# Designing a minibinder against a bacterial DUF1905 domain-containing protein

Target sequence: MRYNLRGKVWIYPGEAAWRFVNVSKQAARDIKENFGDSRRGFGSIPVTVKVGKTIWNTSIFPDSRSGTYLLPLKKEVRVEEGILAGKQLRYALTIRT

Starting binder sequence: NNEKEELSEKLMDIFEKVEKEAAKEMQKLFKIGEELGLEKEVEKLKEIMKKIFLSLYMAIINL

This is the structural model for those sequences.
């Protein structure tokens, strides 16, 4: 199952200045319903992500505040694809089973 | 360089093993806590554990 998504990139407060995008509420509900067996013990889910030409493996992490998932955006990918905080990001998400 | 990549891979392997074992043991304790009526405390601990493992994950992927 491949999800074609968009979301605003935001900066987590702190020294490390982590960047995330939240998975849409609709996609998060669908993932919870259909991929419960792919959850790790604290609720993260392994995924493959595509932004532009870059494809990488990572995980999404539950976000209790929004009821969705955080997708971390590692520095290497942000530099490669020109990902900027405050901007909309289009990405493809595939759950790794 | 290759040394950083090798370190990151080793740390991620350790992360996955530790997360799996911690989750396994913590689920047992969460059940006991809920049976004892400590649902609020259990929920707070679950959130703390999620934050710990997110923070560790973020540290590894940003090496």
């Amino acid at each position: 199952m491949r999800y074609n998504l968009r979301g605003k990139v935001w900066i987590y407060p702190g020294e490390a200045a982590w960047r995330f995008v939240n998975v849409s509420k609709q996609a998060a509900r669908d993932i919870k319903e259909n991929f419960g067996d792919s959850r790790r013990g604290f609720g993260s889910i392994p995924v493959t992500v595509k932004v532009g030409k870059t494809i990488w493996n990572t995980s999404i992490f539950p976000d209790s505040r929004s009821g969705t998932y955080l997708l971390p955006l590692k520095k290497e990918v942000r530099v490669e694809e020109g990902i900027l905080a405050g901007k909309q990001l289009r990405y493809a998400l595939t759950i790794r089973t | 360089n290759n040394e950083k990549e090798e370190l990151s891979e080793k740390l991620m392997d350790i992360f996955e093993k530790v997360e799996k074992e911690a989750a396994k043991e913590m689920q047992k304790l969460f059940k006991i806590g809920e049976e004892l009526g400590l649902e609020k405390e259990v929920e707070k601990l679950k959130e703390i554990m999620k934050k710990i493992f997110l923070s560790l994950y973020m540290a590894i992927i940003n090496l």

All structures and binding changes described here were predicted by computation, and none was observed in an experiment.

## 1. Variant M58L/I61L

M58L/I61L was predicted to be a loss for binding. In the binder's second helix, Met58 had rested against the target's Trp18, Phe20 and Pro72, and Ile61 against Pro72. The variant docked differently: Leu58 only grazed the target's Tyr12, while Leu61 lay against Tyr12, Trp18 and Phe20. Both replacements remained hydrophobic, so side-chain shape probably mattered here. The starting binder remained the parent sequence.

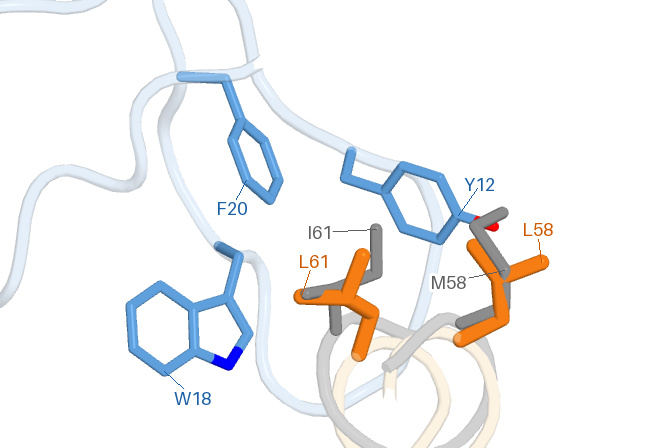
M58L/I61L near the target's Tyr12, Trp18 and Phe20, with the old binder laid onto the new pose, old side chains gray, new ones orange and target residues blue. These views use one predicted model apiece and draw its polar contacts as dashes; the text counts only contacts that most of the models share.

## 2. Variant E19K/K50R

With E19K/K50R, the binder's engagement with the target was predicted to be enhanced. In the first helix, Glu19 had touched the target's Arg40 and Phe42 and hydrogen-bonded to the backbone of Gly41 and Phe42. Lys19 lay along Gly41 and Phe42 and bonded to the Gly41 backbone and to Ser44. Lysine may suit this loop because its hydrocarbon stem can cover a ring while its amine donates hydrogen bonds.

In the second helix, Arg50 kept Lys50's contact with the target's Pro62 but not with Phe42, and binder Tyr57 stopped leaning on the target's Ser59. Neither replacement was tested alone, and both entered the parent sequence.

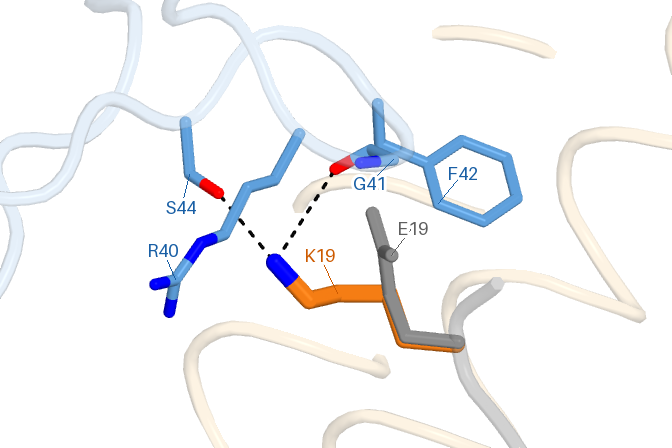
E19K beside the target's Arg40, Gly41, Phe42 and Ser44.

## 3. Variant F53L/N62T

The predicted verdict on F53L/N62T was a large loss. Binder Phe53 had pressed against the target's Phe42, and binder Asn62 had hydrogen-bonded to the backbone of the target's Lys75. The variant could not be placed reliably on the target. Leucine lacks a flat aromatic face and threonine has less reach than asparagine, so either could have contributed. The pair was dropped.

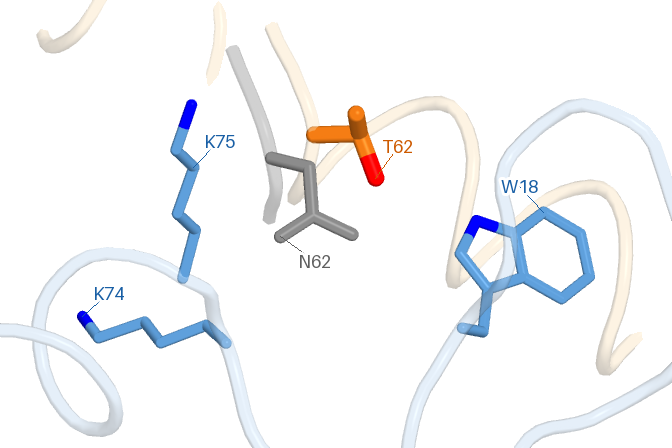
N62T with the target's Trp18, Lys74 and Lys75.

## 4. Variant E47M/I61F

E47M/I61F was a large loss for predicted binding. Binder Glu47 had hydrogen-bonded to the target's Ser64, and binder Ile61 had sat against Pro72 and Lys74. No dependable complex emerged. Methionine is a poor partner for a serine hydroxyl, and phenylalanine may have been too bulky for isoleucine's place. The parent sequence stood.

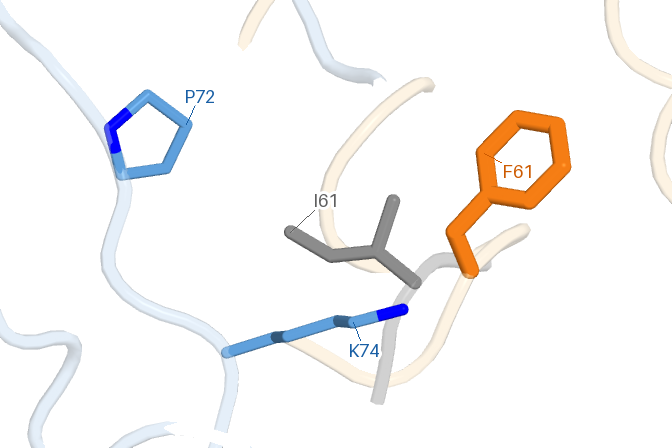
I61F beside the target's Pro72 and Lys74.

## 5. Variant Q27E/E47K

If the binder took on Q27E/E47K, its engagement was expected to be greatly impaired. Binder position 27 had no lasting target contact in either form. Lys47 merely brushed the target's Ser64, where Glu47 had made a hydrogen bond, and binder Glu16 lost its salt bridge to the target's Arg40.

Binder Lys19 gained a bond to the Arg40 backbone, and Arg50 gained contact and a backbone bond with the target's Phe42, but these evidently did not compensate. Like variant 4, this suggested that Ser64 favors an acceptor such as glutamate. Neither replacement was kept.

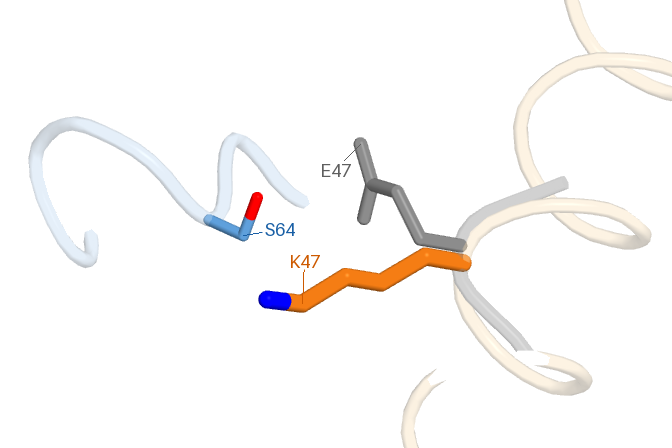
E47K next to the target's Ser64.

## 6. Variant R50W/Y57L

For R50W/Y57L, the computed verdict was a large loss. Binder Arg50 had touched the target's Pro62. Binder Tyr57 had hydrogen-bonded to the target's Thr58 and the Ser59 backbone while resting against Phe61 and Pro72. The variant's placement was uncertain. Leucine cannot make those side-chain bonds, though the bulky tryptophan may also have interfered. The parent sequence was retained.

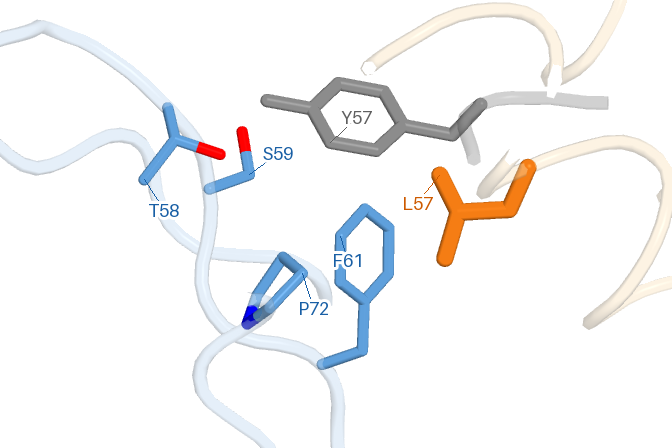
Y57L among the target's Thr58, Ser59, Phe61 and Pro72.

## 7. Variant S55K/L56I

S55K/L56I was predicted to be a large loss for binding. Binder Lys55 touched the target's Trp18, as Ser55 had, and position 56 made no consistent contact before or after. Binder Tyr57 regained contact with the target's Ser59, while Glu16 lost its salt bridge to the target's Arg40. These modest shifts did not clearly explain so large a drop. The variant was set aside.

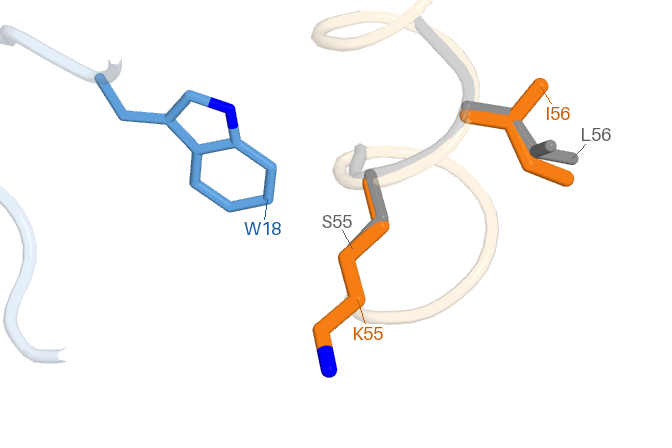
S55K/L56I with the target's Trp18.

## 8. Variant S55I/M58V

With S55I/M58V, engagement was predicted to be impaired. Binder Ile55 preserved serine's contact with the target's Trp18. Val58 still met Trp18 and Phe20 but no longer reached Pro72. Elsewhere, binder Arg50 picked up the target's Phe42, and the Glu16 salt bridge disappeared. Since Leu58 had also left Pro72, methionine's long, flexible chain may be what spans this patch. The parent sequence was unchanged.

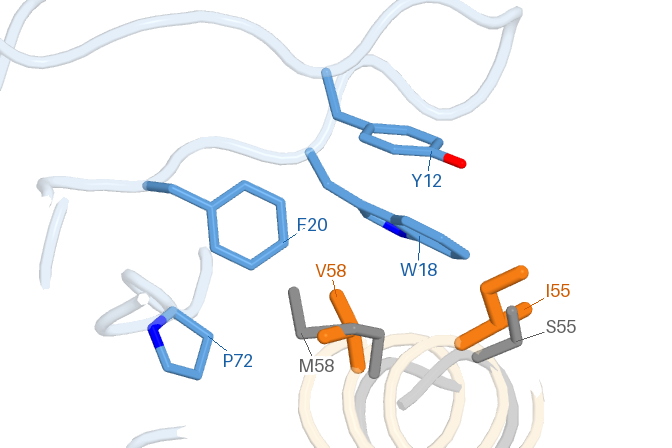
S55I/M58V near the target's Tyr12, Trp18, Phe20 and Pro72.

## 9. Variant E16Y/L54W

The prediction for E16Y/L54W was a large loss. Binder Glu16 had paired with the target's Arg40, and binder Leu54 had nestled against the strand residues Phe20 and Phe61. No trustworthy binding arrangement was found. Tyrosine removed the charge a salt bridge needs, and tryptophan may have overfilled leucine's space. Both were discarded.

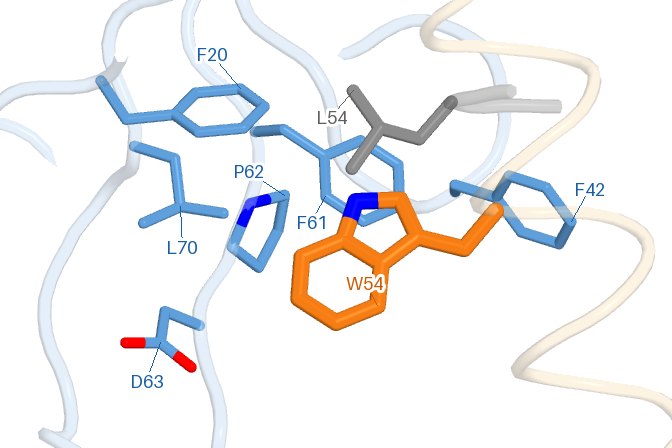
L54W among the target's Phe20, Phe42, Phe61, Pro62, Asp63 and Leu70.

## 10. Variant K19A/Y57P

K19A/Y57P was a large loss for modelled binding, and its position on the target was unresolved. Alanine could not reproduce binder Lys19's bonds to the target's Gly41 and Ser44. Proline removed binder Tyr57's ring and hydroxyl from the target's strand around Thr58 and Ser59. Lacking a backbone amide hydrogen, it may also have distorted the second helix. The parent sequence stayed.

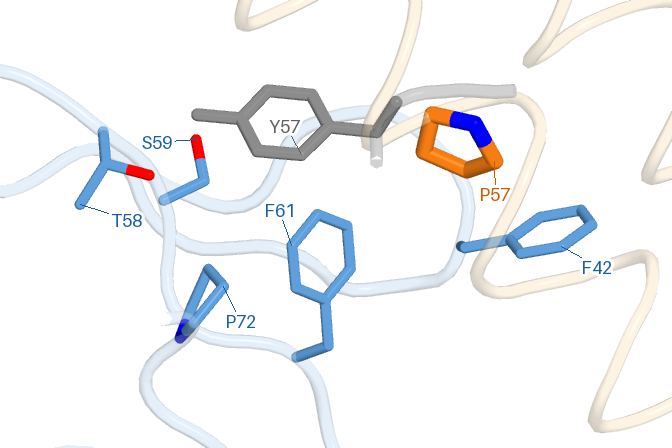
Y57P with the target's Phe42, Thr58, Ser59, Phe61 and Pro72.

## 11. Variant A23I/L54E

If the binder carried A23I/L54E, its engagement was expected to be severely impaired. Binder Ala23 had fitted against the target's Gly41 and Phe42, where a branched side chain might crowd the loop. Glu54 put a charge where Leu54 had met the target's Phe20 and Phe61, and burying charge against nonpolar surface is usually costly. No convincing complex formed, and neither replacement went forward.

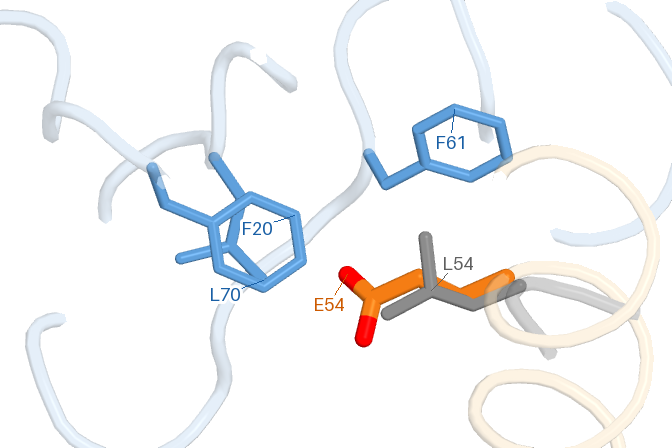
L54E near the target's Phe20, Phe61 and Leu70, with the variant laid onto the earlier design's pose.

## 12. Variant R50K/L54I

The modelled verdict on R50K/L54I was a large loss. Binder Arg50 had touched the target's Pro62, and Leu54 its Phe20 and Phe61, but the variant could not be docked with confidence. Lys50 had been compatible with docking in the starting binder, which cast suspicion on Ile54 without isolating it. With tryptophan and glutamate also having fared poorly, the site seemed to favor leucine's particular shape. The parent sequence was kept.

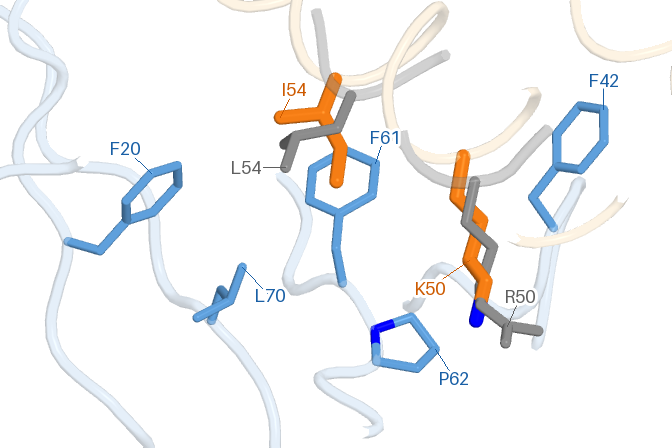
R50K/L54I with the target's Phe20, Phe42, Phe61, Pro62 and Leu70.

## 13. Variant E25K/A59L

E25K/A59L was predicted to be a gain for binding. Neither position 25, in the binder's first helix, nor position 59, in its second, touched the target consistently before or after. The contacts therefore did not explain the result, although an effect on the binder's own charge or helix packing was possible. This variant became the parent sequence.

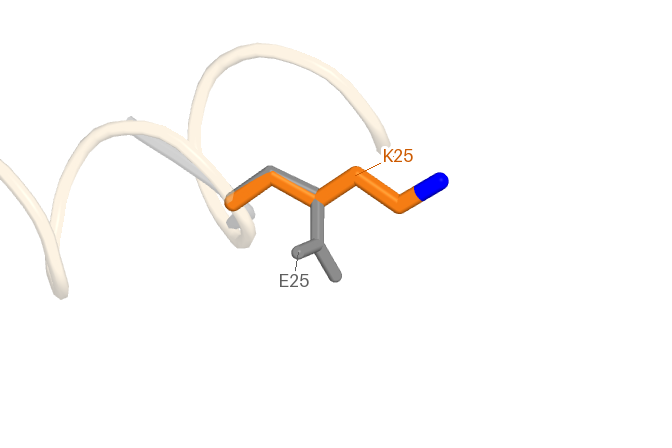
E25K, with no target residue close enough to be drawn.

## 14. Variant K19Q/I61T

With K19Q/I61T, engagement was predicted to be greatly impaired. Binder Gln19 still touched the target's Phe42 but gave up lysine's contact with Gly41 and bond to Ser44. Thr61 only skimmed the target's Lys74, against which Ile61 had rested. Binder Tyr57 also left the target's Pro72, and Asn62 lost its bond to the Lys75 backbone. The shorter glutamine and the smaller, more polar threonine probably loosened the grip of both helices. Neither was adopted.

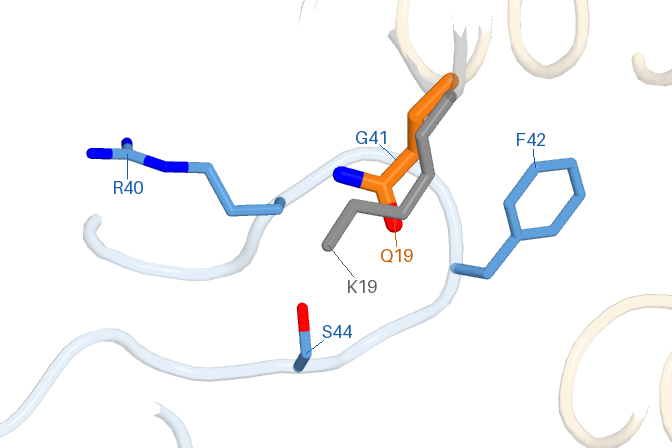
K19Q beside the target's Arg40, Gly41, Phe42 and Ser44.

## 15. Variant E16D/Y57L

The computed verdict on E16D/Y57L was a large loss, with no reliable placement on the target. Binder Glu16 had made only slight contact with the target's Arg40 in this parent sequence, and aspartate kept its charge. Losing binder Tyr57's bonds to the target's Thr58 and Ser59 thus seemed the likelier cause, consistent with variant 6. The pair was rejected.

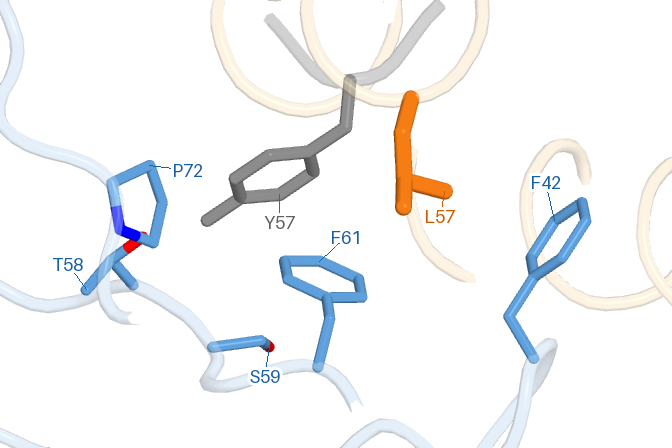
Y57L with the target's Phe42, Thr58, Ser59, Phe61 and Pro72.

## 16. Variant F15Y/L56I

F15Y/L56I was a gain for predicted binding. Binder Phe15 had made no lasting target contact, and Tyr15 only grazed the target's Phe61. Position 56 stayed off the interface, so the contacts explained little. L56I had also appeared in variant 7, which suggested that Lys55 was the problem there, though the backgrounds differed. Both replacements joined the parent sequence.

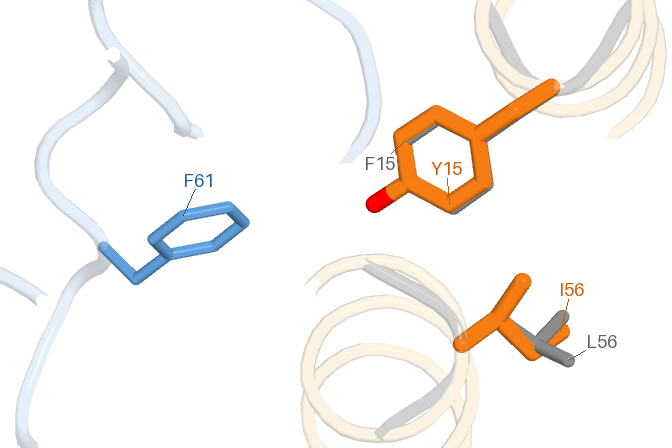
F15Y/L56I with the target's Phe61.

## 17. Variant Y15D/A22S

If the binder took on Y15D/A22S, its engagement was expected to be sharply impaired. Whereas Tyr15 had skimmed the target's Phe61, Asp15 lay against Arg40 and Phe42 and hydrogen-bonded to Ser44 and the backbone of Gly41 and Phe42. Binder Ser22 lost alanine's contact with Phe42, which binder Val18 now touched.

Binder Lys19 left Gly41, Phe42 and Ser44 for the backbone of the target's Asp37 and Arg39. The first helix seemed to have slipped along the loop, so new hydrogen bonds came at the expense of the earlier fit. The parent sequence stood.

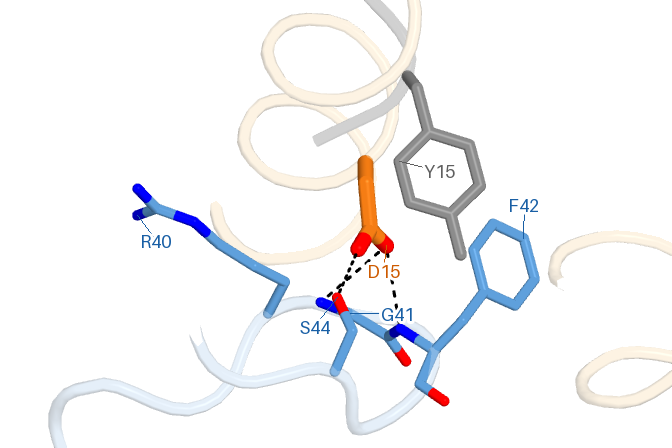
Y15D near the target's Arg40, Gly41, Phe42 and Ser44, with the old binder laid onto the new pose.

## 18. Variant F53H/Y57F

The prediction for F53H/Y57F was a large loss. Histidine offered the target's Phe42 a smaller, more polar ring than binder Phe53 had. Phe57 kept a ring but lacked the hydroxyl of binder Tyr57, which had bonded to the target's Thr58 and Ser59. The complex could not be modelled with confidence, and either change might have been responsible. Neither was kept.

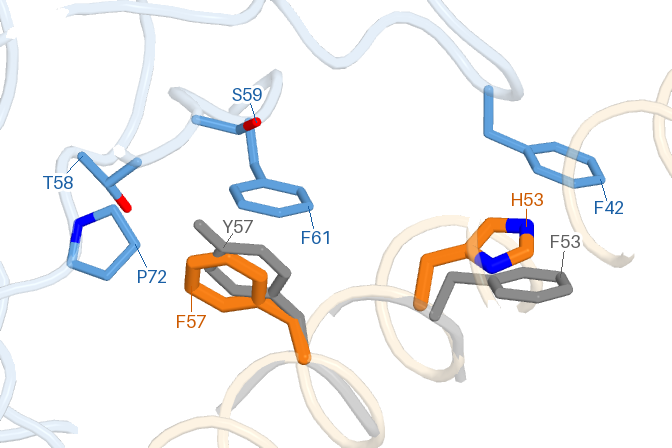
F53H/Y57F with the target's Phe42, Thr58, Ser59, Phe61 and Pro72, the variant being laid onto the earlier design's pose.

## The best design and what the target favors

The best design was variant 16, which carried F15Y/E19K/E25K/K50R/L56I/A59L. It was predicted to bind far better than the starting binder, with a confidently modelled interface.

Final binder sequence: NNEKEELSEKLMDIYEKVKKEAAKKMQKLFKIGEELGLEKEVEKLKEIMRKIFLSIYMLIINL

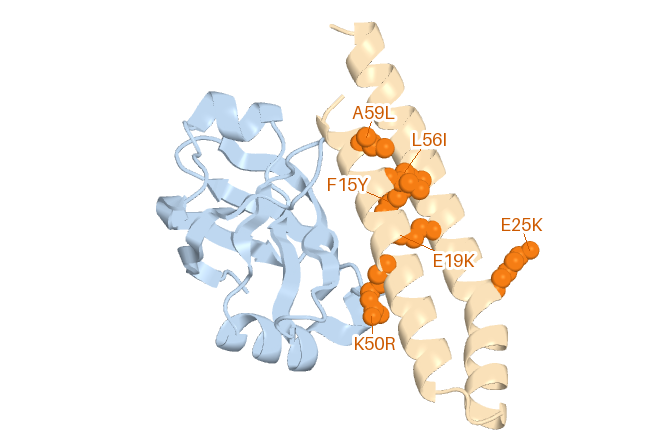
The whole final complex, with the target pale blue, the binder pale orange and side chains that differ from the start shown as orange spheres.

Because replacements came in pairs, preferences at single positions remained inferences. The predictions favored surrounding the target's Phe42 with nonpolar binder side chains: small Ala22 and Ala23, flexible Met26 and Met49, and aromatic Phe53. Binder Lys19 added a long hydrogen-bond donor reaching Ser44, and Arg50 lay against Phe42 and Pro62.

Across the target's strands and neighboring loops, they favored binder Leu54 against Phe20 and Phe61, Met58 spanning Trp18, Phe20 and Pro72, a small Ser55 beside Trp18, and Ile61 against Lys74. Binder Tyr57 supplied both a ring for Phe61 and Pro72 and hydrogen bonds to Thr58 and Ser59. At the edges, binder Glu16 paired with the target's Arg40, Glu47 with Ser64, and Asn62 with the Lys75 backbone.

The predictions disfavored removing Tyr57's ring or hydroxyl, replacing Phe53, changing the size, branching or charge of Leu54, shortening Lys19 or Met58, and giving up the acid at position 47. Even conservative replacements in this core accompanied predicted losses, while the gains left it intact and came from positions 19 and 50 or from residues with little or no target contact.